# Tuning a minibinder against a helix-turn-helix protein

The target is a helix-turn-helix domain-containing protein from Actinomycetes: MSHARWKTLRERKLAEGYTEPDDVTETRREIRLSMALAKAVYDRRTELGLTQADLAERAGLTQAKISRIEGSDTVPTLPLLAKLADALDATLNIALDADDTRVNFTSHHTDAA

The starting design is a 63-residue minibinder: MSHRERLREFLKKARSKQLEKLKKRYEEKLAAGEDPEETLEEYLENVKPAKEFFDDLEEEFIN

Here is the predicted structure of the unmutated complex.
Amino acid sequence: MSHARWKTLRERKLAEGYTEPDDVTETRREIRLSMALAKAVYDRRTELGLTQADLAERAGLTQAKISRIEGSDTVPTLPLLAKLADALDATLNIALDADDTRVNFTSHHTDAA
Amino acid sequence: MSHRERLREFLKKARSKQLEKLKKRYEEKLAAGEDPEETLEEYLENVKPAKEFFDDLEEEFIN
């Protein structure tokens, strides 16, 4: 009985061009943003040869805060992101799109080939 | 714990947290007097992100 209802609901949704609830879409965007920031900070920090403690000192933050950011446990505020960009000697680039989120730190140095 | 292991742990927790958030939303609808057309299990299966979403994140940001 519940299996039949399940199948019927799925078939109806496909026929109607189902779109995801806003709550699901927003949750996916939050997860992706948190992951993208975590990777970007980790990559730039290790590129500079800094420990988490070194970055924390430069940014005026705690090491625990850096660890949470790099572990995707928190999404930093805009003021915090500004501190990170300064500490990482880079421009922070964030592109937010309906289907994509990109985050990277661009070095102030030009990489000569 | 390595950076990669921490991010995999985050993805596991994110799946669990999303499921709990959706369960809470379903329960709030019932408490508000709404009569949903589907069971909790059917609701969760329809609205949760596919496993493919989490696999794509792991590949892009961890692997």
């Amino acid at each position: 009985m519940s299996h039949a209802r399940w199948k019927t609901l799925r078939e109806r949704k496909l026929a109607e061009g189902y779109t995801e609830p806003d709550d699901v879409t927003e949750t996916r965007r939050e997860i992706r943003l948190s992951m993208a920031l975590a990777k970007a900070v980790y990559d730039r920090r290790t590129e500079l040869g800094l420990t988490q403690a070194d970055l924390a000192e430069r940014a005026g933050l705690t090491q625990a805060k850096i660890s949470r950011i790099e572990g995707s446990d928190t999404v930093p505020t805009l003021p915090l992101l500004a501190k990170l960009a300064d500490a990482l000697d880079a421009t922070l680039n964030i592109a937010l799109d309906a289907d994509d989120t990109r985050v990277n730190f661009t070095s102030h140095h030009t990489d000569a080939a | 714990m390595s950076h990669r292991e921490r991010l995999r742990e985050f993805l596991k927790k994110a799946r669990s947290k999303q499921l709990e958030k959706l369960k809470k939303r379903y329960e709030e609808k019932l408490a508000a007097g709404e009569d949903p057309e589907e069971t909790l299990e059917e609701y969760l299966e329809n609205v949760k992100p596919a496993k493919e979403f989490f696999d794509d994140l792991e590949e892009e940001f961890i692997n």

The site centers on the target helix carrying Arg28, Ile31, Arg32, Met35 and Lys39, which offers nonpolar surface among positive charges. The binder lays two helices against it, with the first also reaching the target's Ser67 to Asp73 and the second extending toward its Lys13 and Pro21. All structures and changes in binding described here come from computation, not experiment.

Each step makes one mutation in the parent sequence, meaning the best design so far.

## 1. Position 37

With asparagine in place of Glu37, in the binder's second helix, the design ranks worse. The glutamate has no stable contact with the target, and the mutant cannot be placed with confidence, so the contacts offer no explanation. The starting design remains the parent.

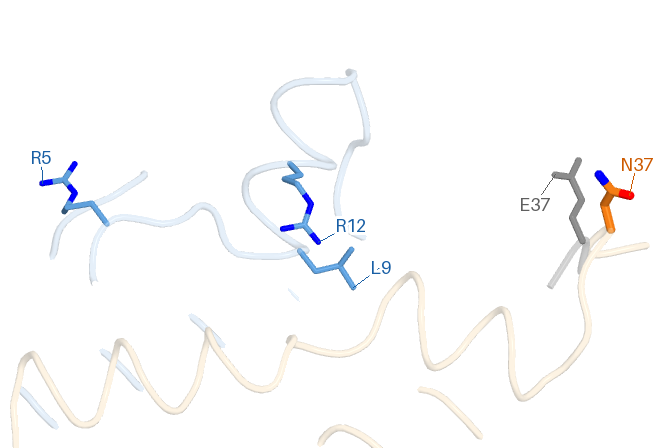
Asparagine (orange) in place of Glu37 (gray), with the target's Arg5, Leu9 and Arg12 in blue. In every panel, a dashed line is a polar contact in that particular model; the text counts only contacts that most of the models share.

## 2. Position 45

Leucine in place of Glu45, also in the second helix, gives a far higher predicted affinity. Where the glutamate made no lasting contact, leucine packs against the target's Trp6, Arg10, Lys13 and Tyr18. Aromatic rings and the aliphatic stems of basic residues make good company for a hydrophobic side chain, which probably explains the gain. The binder's Gln18 also picks up hydrogen bonds to the target's Arg28 and Val24 backbone. This becomes the parent sequence.

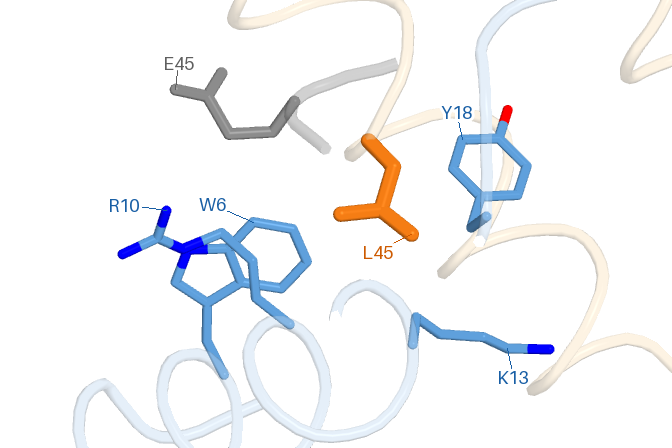
Leucine in place of Glu45 near the target's Trp6, Arg10, Lys13 and Tyr18, with the old binder laid onto the new pose.

## 3. Position 49

The design with phenylalanine in place of Pro49 is predicted to bind more tightly. Proline touches only the target's Glu20, while the ring also reaches Leu9, Arg10, Lys13 and Tyr18. That broader packing seems to outweigh the target contacts lost by the binder's Glu37 and Glu41, and removing a proline may also steady the second helix. The parent sequence now carries both Leu45 and Phe49.

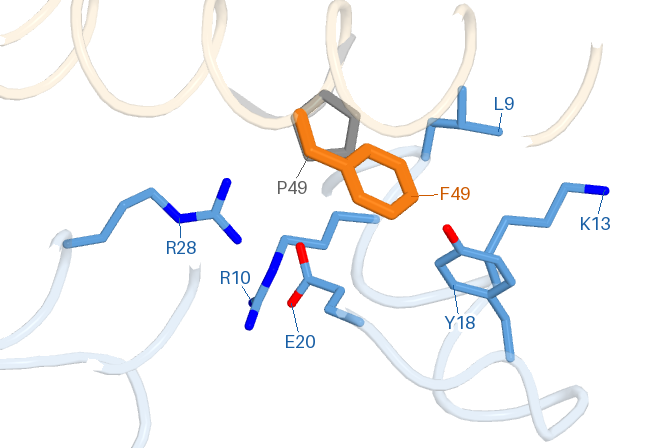
Phenylalanine in place of Pro49, among the target's Leu9, Arg10, Lys13, Tyr18, Glu20 and Arg28.

## 4. Position 48

Arginine in place of Lys48 leaves predicted affinity about where it was. Both long, basic side chains rest on the target's Leu9, presumably through their aliphatic stems. The parent keeps lysine.

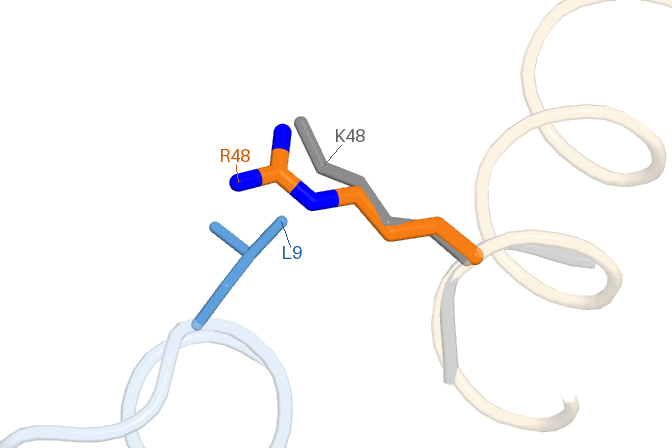
Arginine in place of Lys48, beside the target's Leu9.

## 5. Position 7

With alanine in place of Leu7, in the first helix, the ranking hardly moves. Leucine packs against the target's Met35 and Gly71, whereas alanine only grazes Met35. Small adjustments elsewhere may compensate, including a new salt bridge from the binder's Asp56 to the target's Arg32. Leu7 stays.

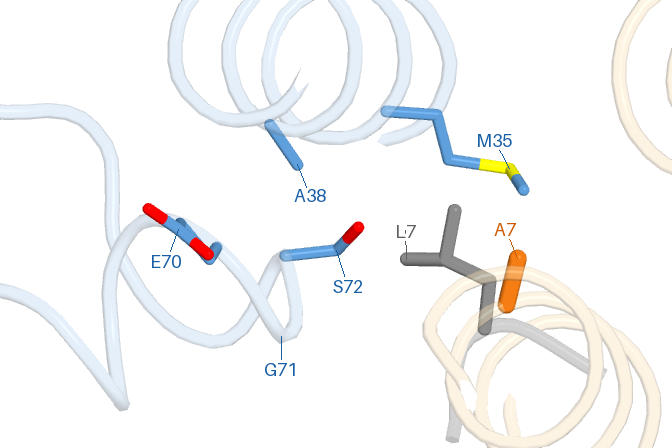
Alanine in place of Leu7, with the target's Met35, Ala38, Glu70, Gly71 and Ser72.

## 6. Position 14

Predicted affinity is far lower with aspartate in place of Ala14. Alanine, on the first helix, just brushes the target's Ile31, and aspartate presses against it. The likely cost is stripping water from a carboxylate beside a hydrocarbon that cannot pair with it. The mutation is discarded.

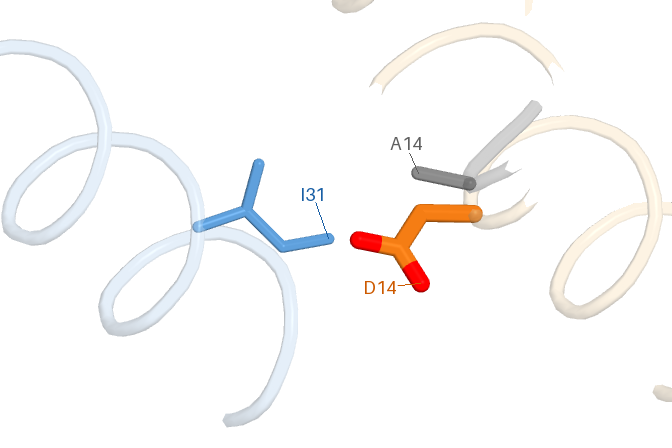
Aspartate in place of Ala14, next to the target's Ile31.

## 7. Position 45

Serine in place of Leu45 ranks worse than the parent. It still touches the target's Tyr18 and adds a hydrogen bond to Glu16, but gives up leucine's packing on Lys13. Taken with the original glutamate, this suggests that nonpolar bulk serves better here than polar groups. Leucine is retained.

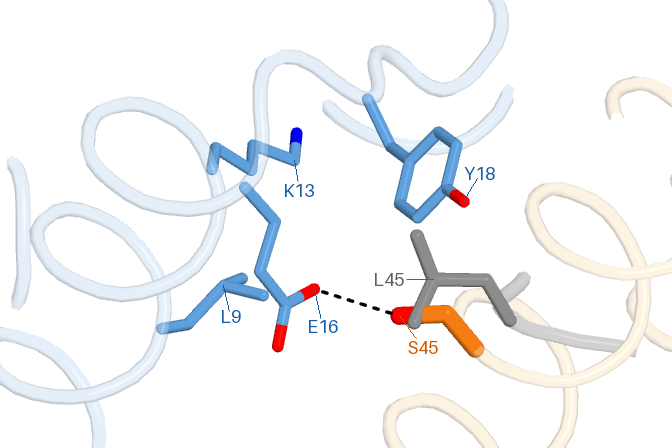
Serine in place of Leu45, with the target's Leu9, Lys13, Glu16 and Tyr18.

## 8. Position 48

Proline in place of Lys48 is predicted to bind much more weakly. The contact moves from the target's Leu9 to Trp6, and the binder's neighboring Phe49 loses the target's Lys13. Unlike lysine and arginine, proline cannot donate a backbone hydrogen bond, so it plausibly distorts the second helix here. The parent is unchanged.

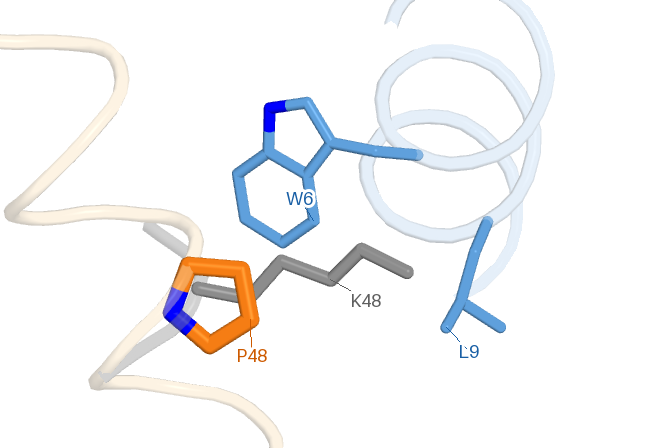
Proline in place of Lys48, near the target's Trp6 and Leu9.

## 9. Position 46

Glutamate in place of Asn46 ranks about level with the parent. Either residue hydrogen-bonds from the second helix to the target's Tyr18. Glutamate also touches the target's Pro21, but the binder's Gln18 loses its backbone hydrogen bond to the target's Val24. Asn46 stays.

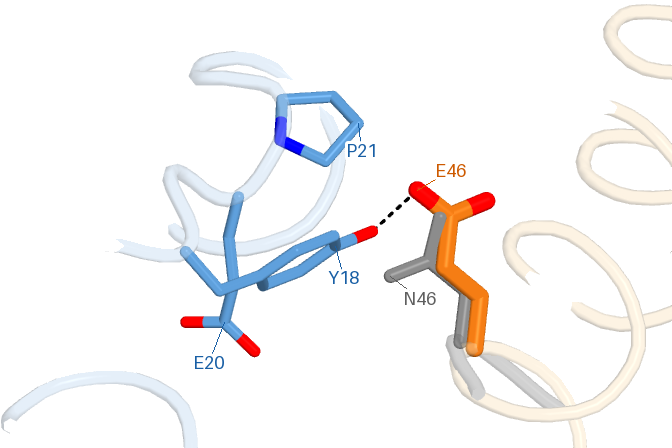
Glutamate in place of Asn46, with the target's Tyr18, Glu20 and Pro21.

## 10. Position 21

Predicted affinity is essentially unchanged by tyrosine in place of Lys21, in the first helix. Lysine hydrogen-bonds to the target's Thr27, while tyrosine bonds to Asp23 and packs on Asp23 and Val24. Meanwhile the binder's Gln18 loses contacts, so this looks like an even trade, and it is not adopted.

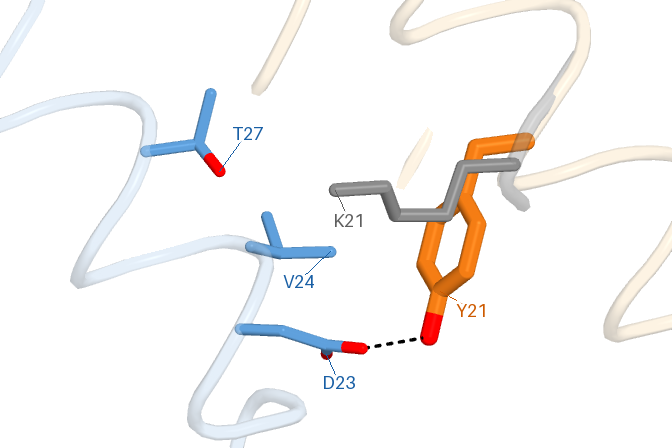
Tyrosine in place of Lys21, with the target's Asp23, Val24 and Thr27.

## 11. Position 49

Aspartate in place of Phe49 ranks far worse. It forms salt bridges with the target's Arg10 and Arg28, but loses the ring's extensive packing and sits near the like charge of the target's Glu20. Charge pairing apparently cannot replace filling this patch, and the parent keeps phenylalanine.

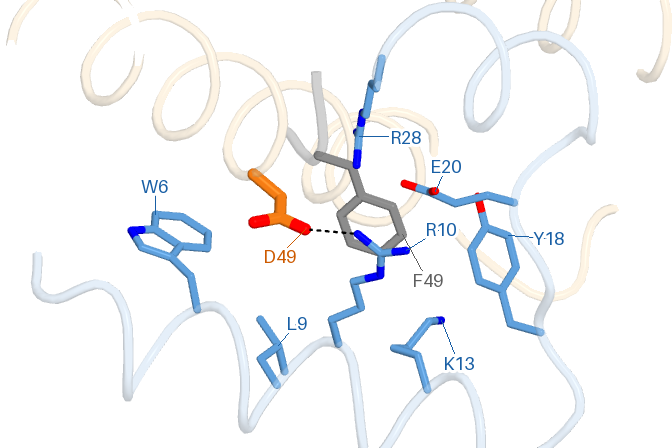
Aspartate in place of Phe49, among the target's Trp6, Leu9, Arg10, Lys13, Tyr18, Glu20 and Arg28.

## 12. Position 10

With tyrosine in place of Phe10, the binder is predicted to hold about as tightly as before. Both rings extend from the first helix onto the target's Ile31, Met35 and Ser72. Tyrosine adds a hydrogen bond to Ser34, which may only repay the cost of taking its hydroxyl out of water. Phe10 remains.

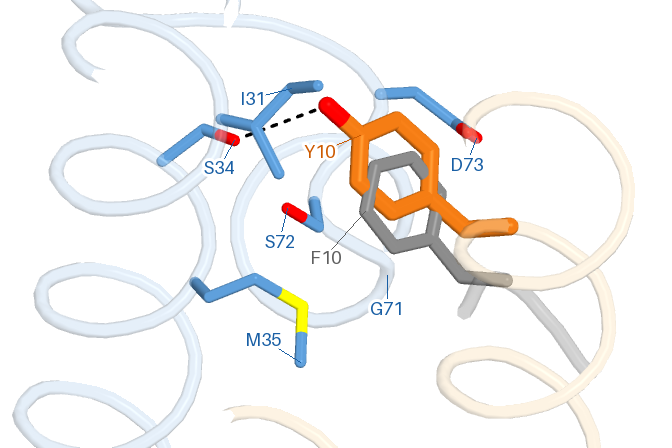
Tyrosine in place of Phe10, with the target's Ile31, Ser34, Met35, Gly71, Ser72 and Asp73.

## 13. Position 60

Glycine in place of Glu60 lowers predicted affinity. The salt bridge to the target's Arg32 disappears, leaving only a faint contact with Lys39. Glycine may also loosen the end of the second helix, so the loss need not be wholly electrostatic. Glutamate is kept.

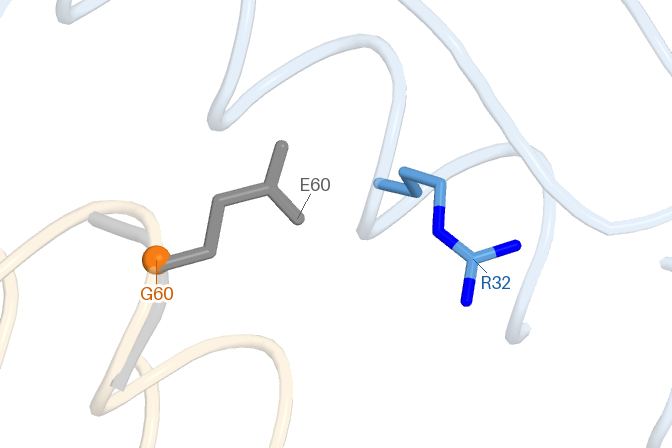
Glycine in place of Glu60, near the target's Arg32.

## 14. Position 57

The ranking is far worse with glutamate in place of Leu57. Leucine, on the second helix, packs against the target's Arg32. The mutant has no reliable placement, so its contacts cannot be read, but a reasonable inference is that this position needs nonpolar packing despite the nearby positive charge. The parent stands.

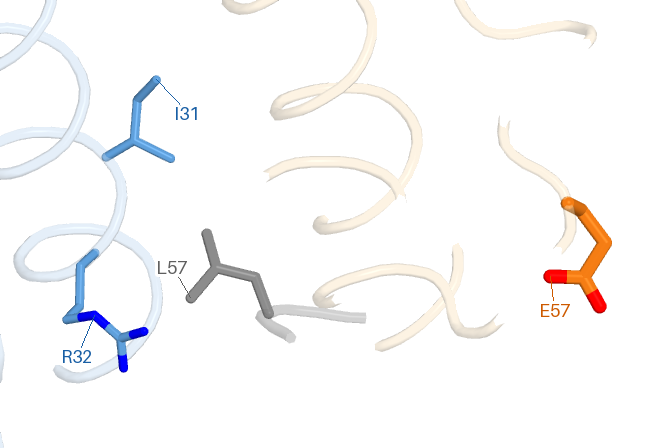
Glutamate in place of Leu57 near the target's Ile31 and Arg32, with the variant laid onto the earlier design's pose.

## 15. Position 61

Threonine in place of Phe61 is predicted to bind far more weakly. The ring covers the target's Met35, Ala36 and Lys39, whereas threonine makes no persistent contact. The pose shifts and the binder's Leu57 comes off the target's Arg32, suggesting that the ring anchors this end of the second helix. Phe61 is retained.

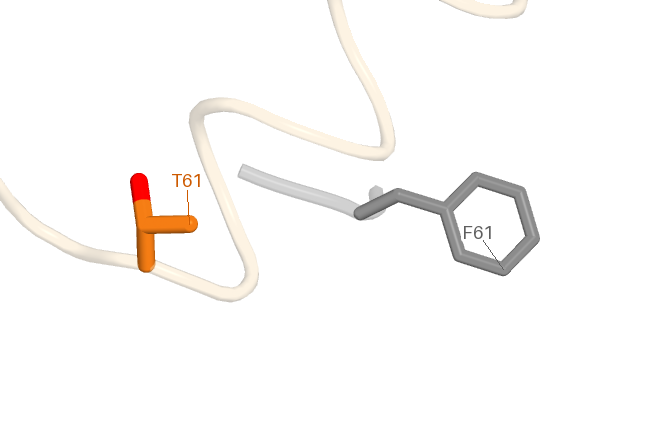
Threonine in place of Phe61, with the old binder laid onto the new pose and no target residue close enough to draw.

## 16. Position 42

Alanine in place of Glu42 makes little difference to the ranking. Both only skim the target's Tyr18, consistent with a peripheral spot on the second helix. The mutation is not carried forward.

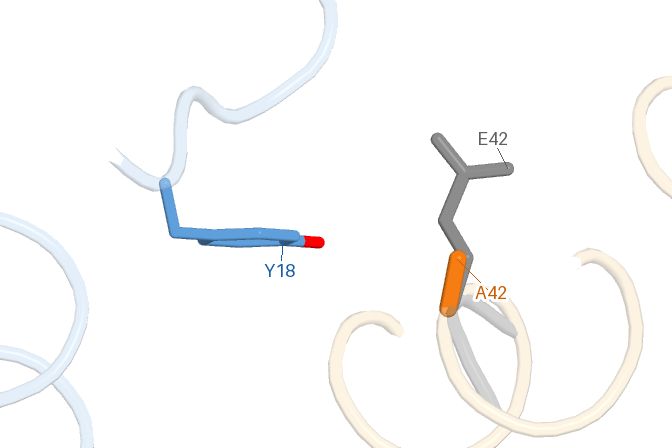
Alanine in place of Glu42, beside the target's Tyr18.

## The final design

The best design carries leucine in place of Glu45 and phenylalanine in place of Pro49. It ranks far better than the start, and its interface is predicted with confidence.

Its sequence is: MSHRERLREFLKKARSKQLEKLKKRYEEKLAAGEDPEETLEEYLLNVKFAKEFFDDLEEEFIN

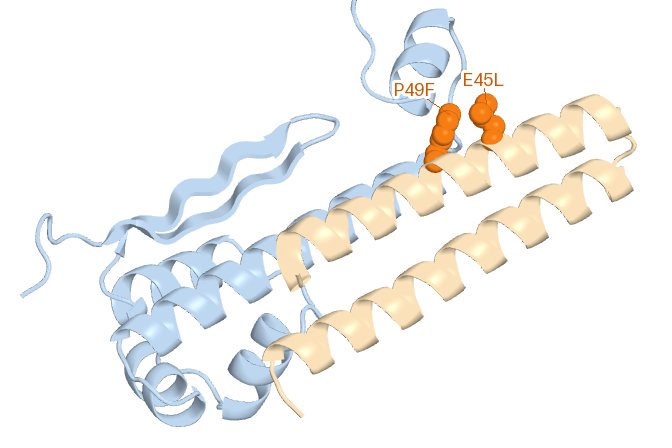
The whole final complex, with the target pale blue, the binder pale orange and the side chains that differ from the start as orange spheres.

## What this target wants

The predictions favor hydrophobic packing at both ends of the site. At one end, the binder's Leu45 and Phe49 cover the patch around the target's Lys13 and Tyr18. At the other, leucine at binder position 57 and an aromatic ring at 61 lie along the target's Arg32 to Lys39, supported by Glu60's salt bridge.

On the binder's first helix, either phenylalanine or tyrosine suits position 10, and small, nonpolar alanine suits 14. His3 and Arg6 make polar contacts with the target's Ser67 to Asp73 stretch, though neither was varied. Binder positions 7, 21, 42 and 46 tolerate the substitutions tried, and 48 accepts lysine or arginine.

The predictions disfavor acidic residues at 14, 49 and 57, even though the last two face target arginines. They also argue against small polar residues at 45 and 61, proline at 48, glycine at 60 and, for unclear reasons, asparagine at 37.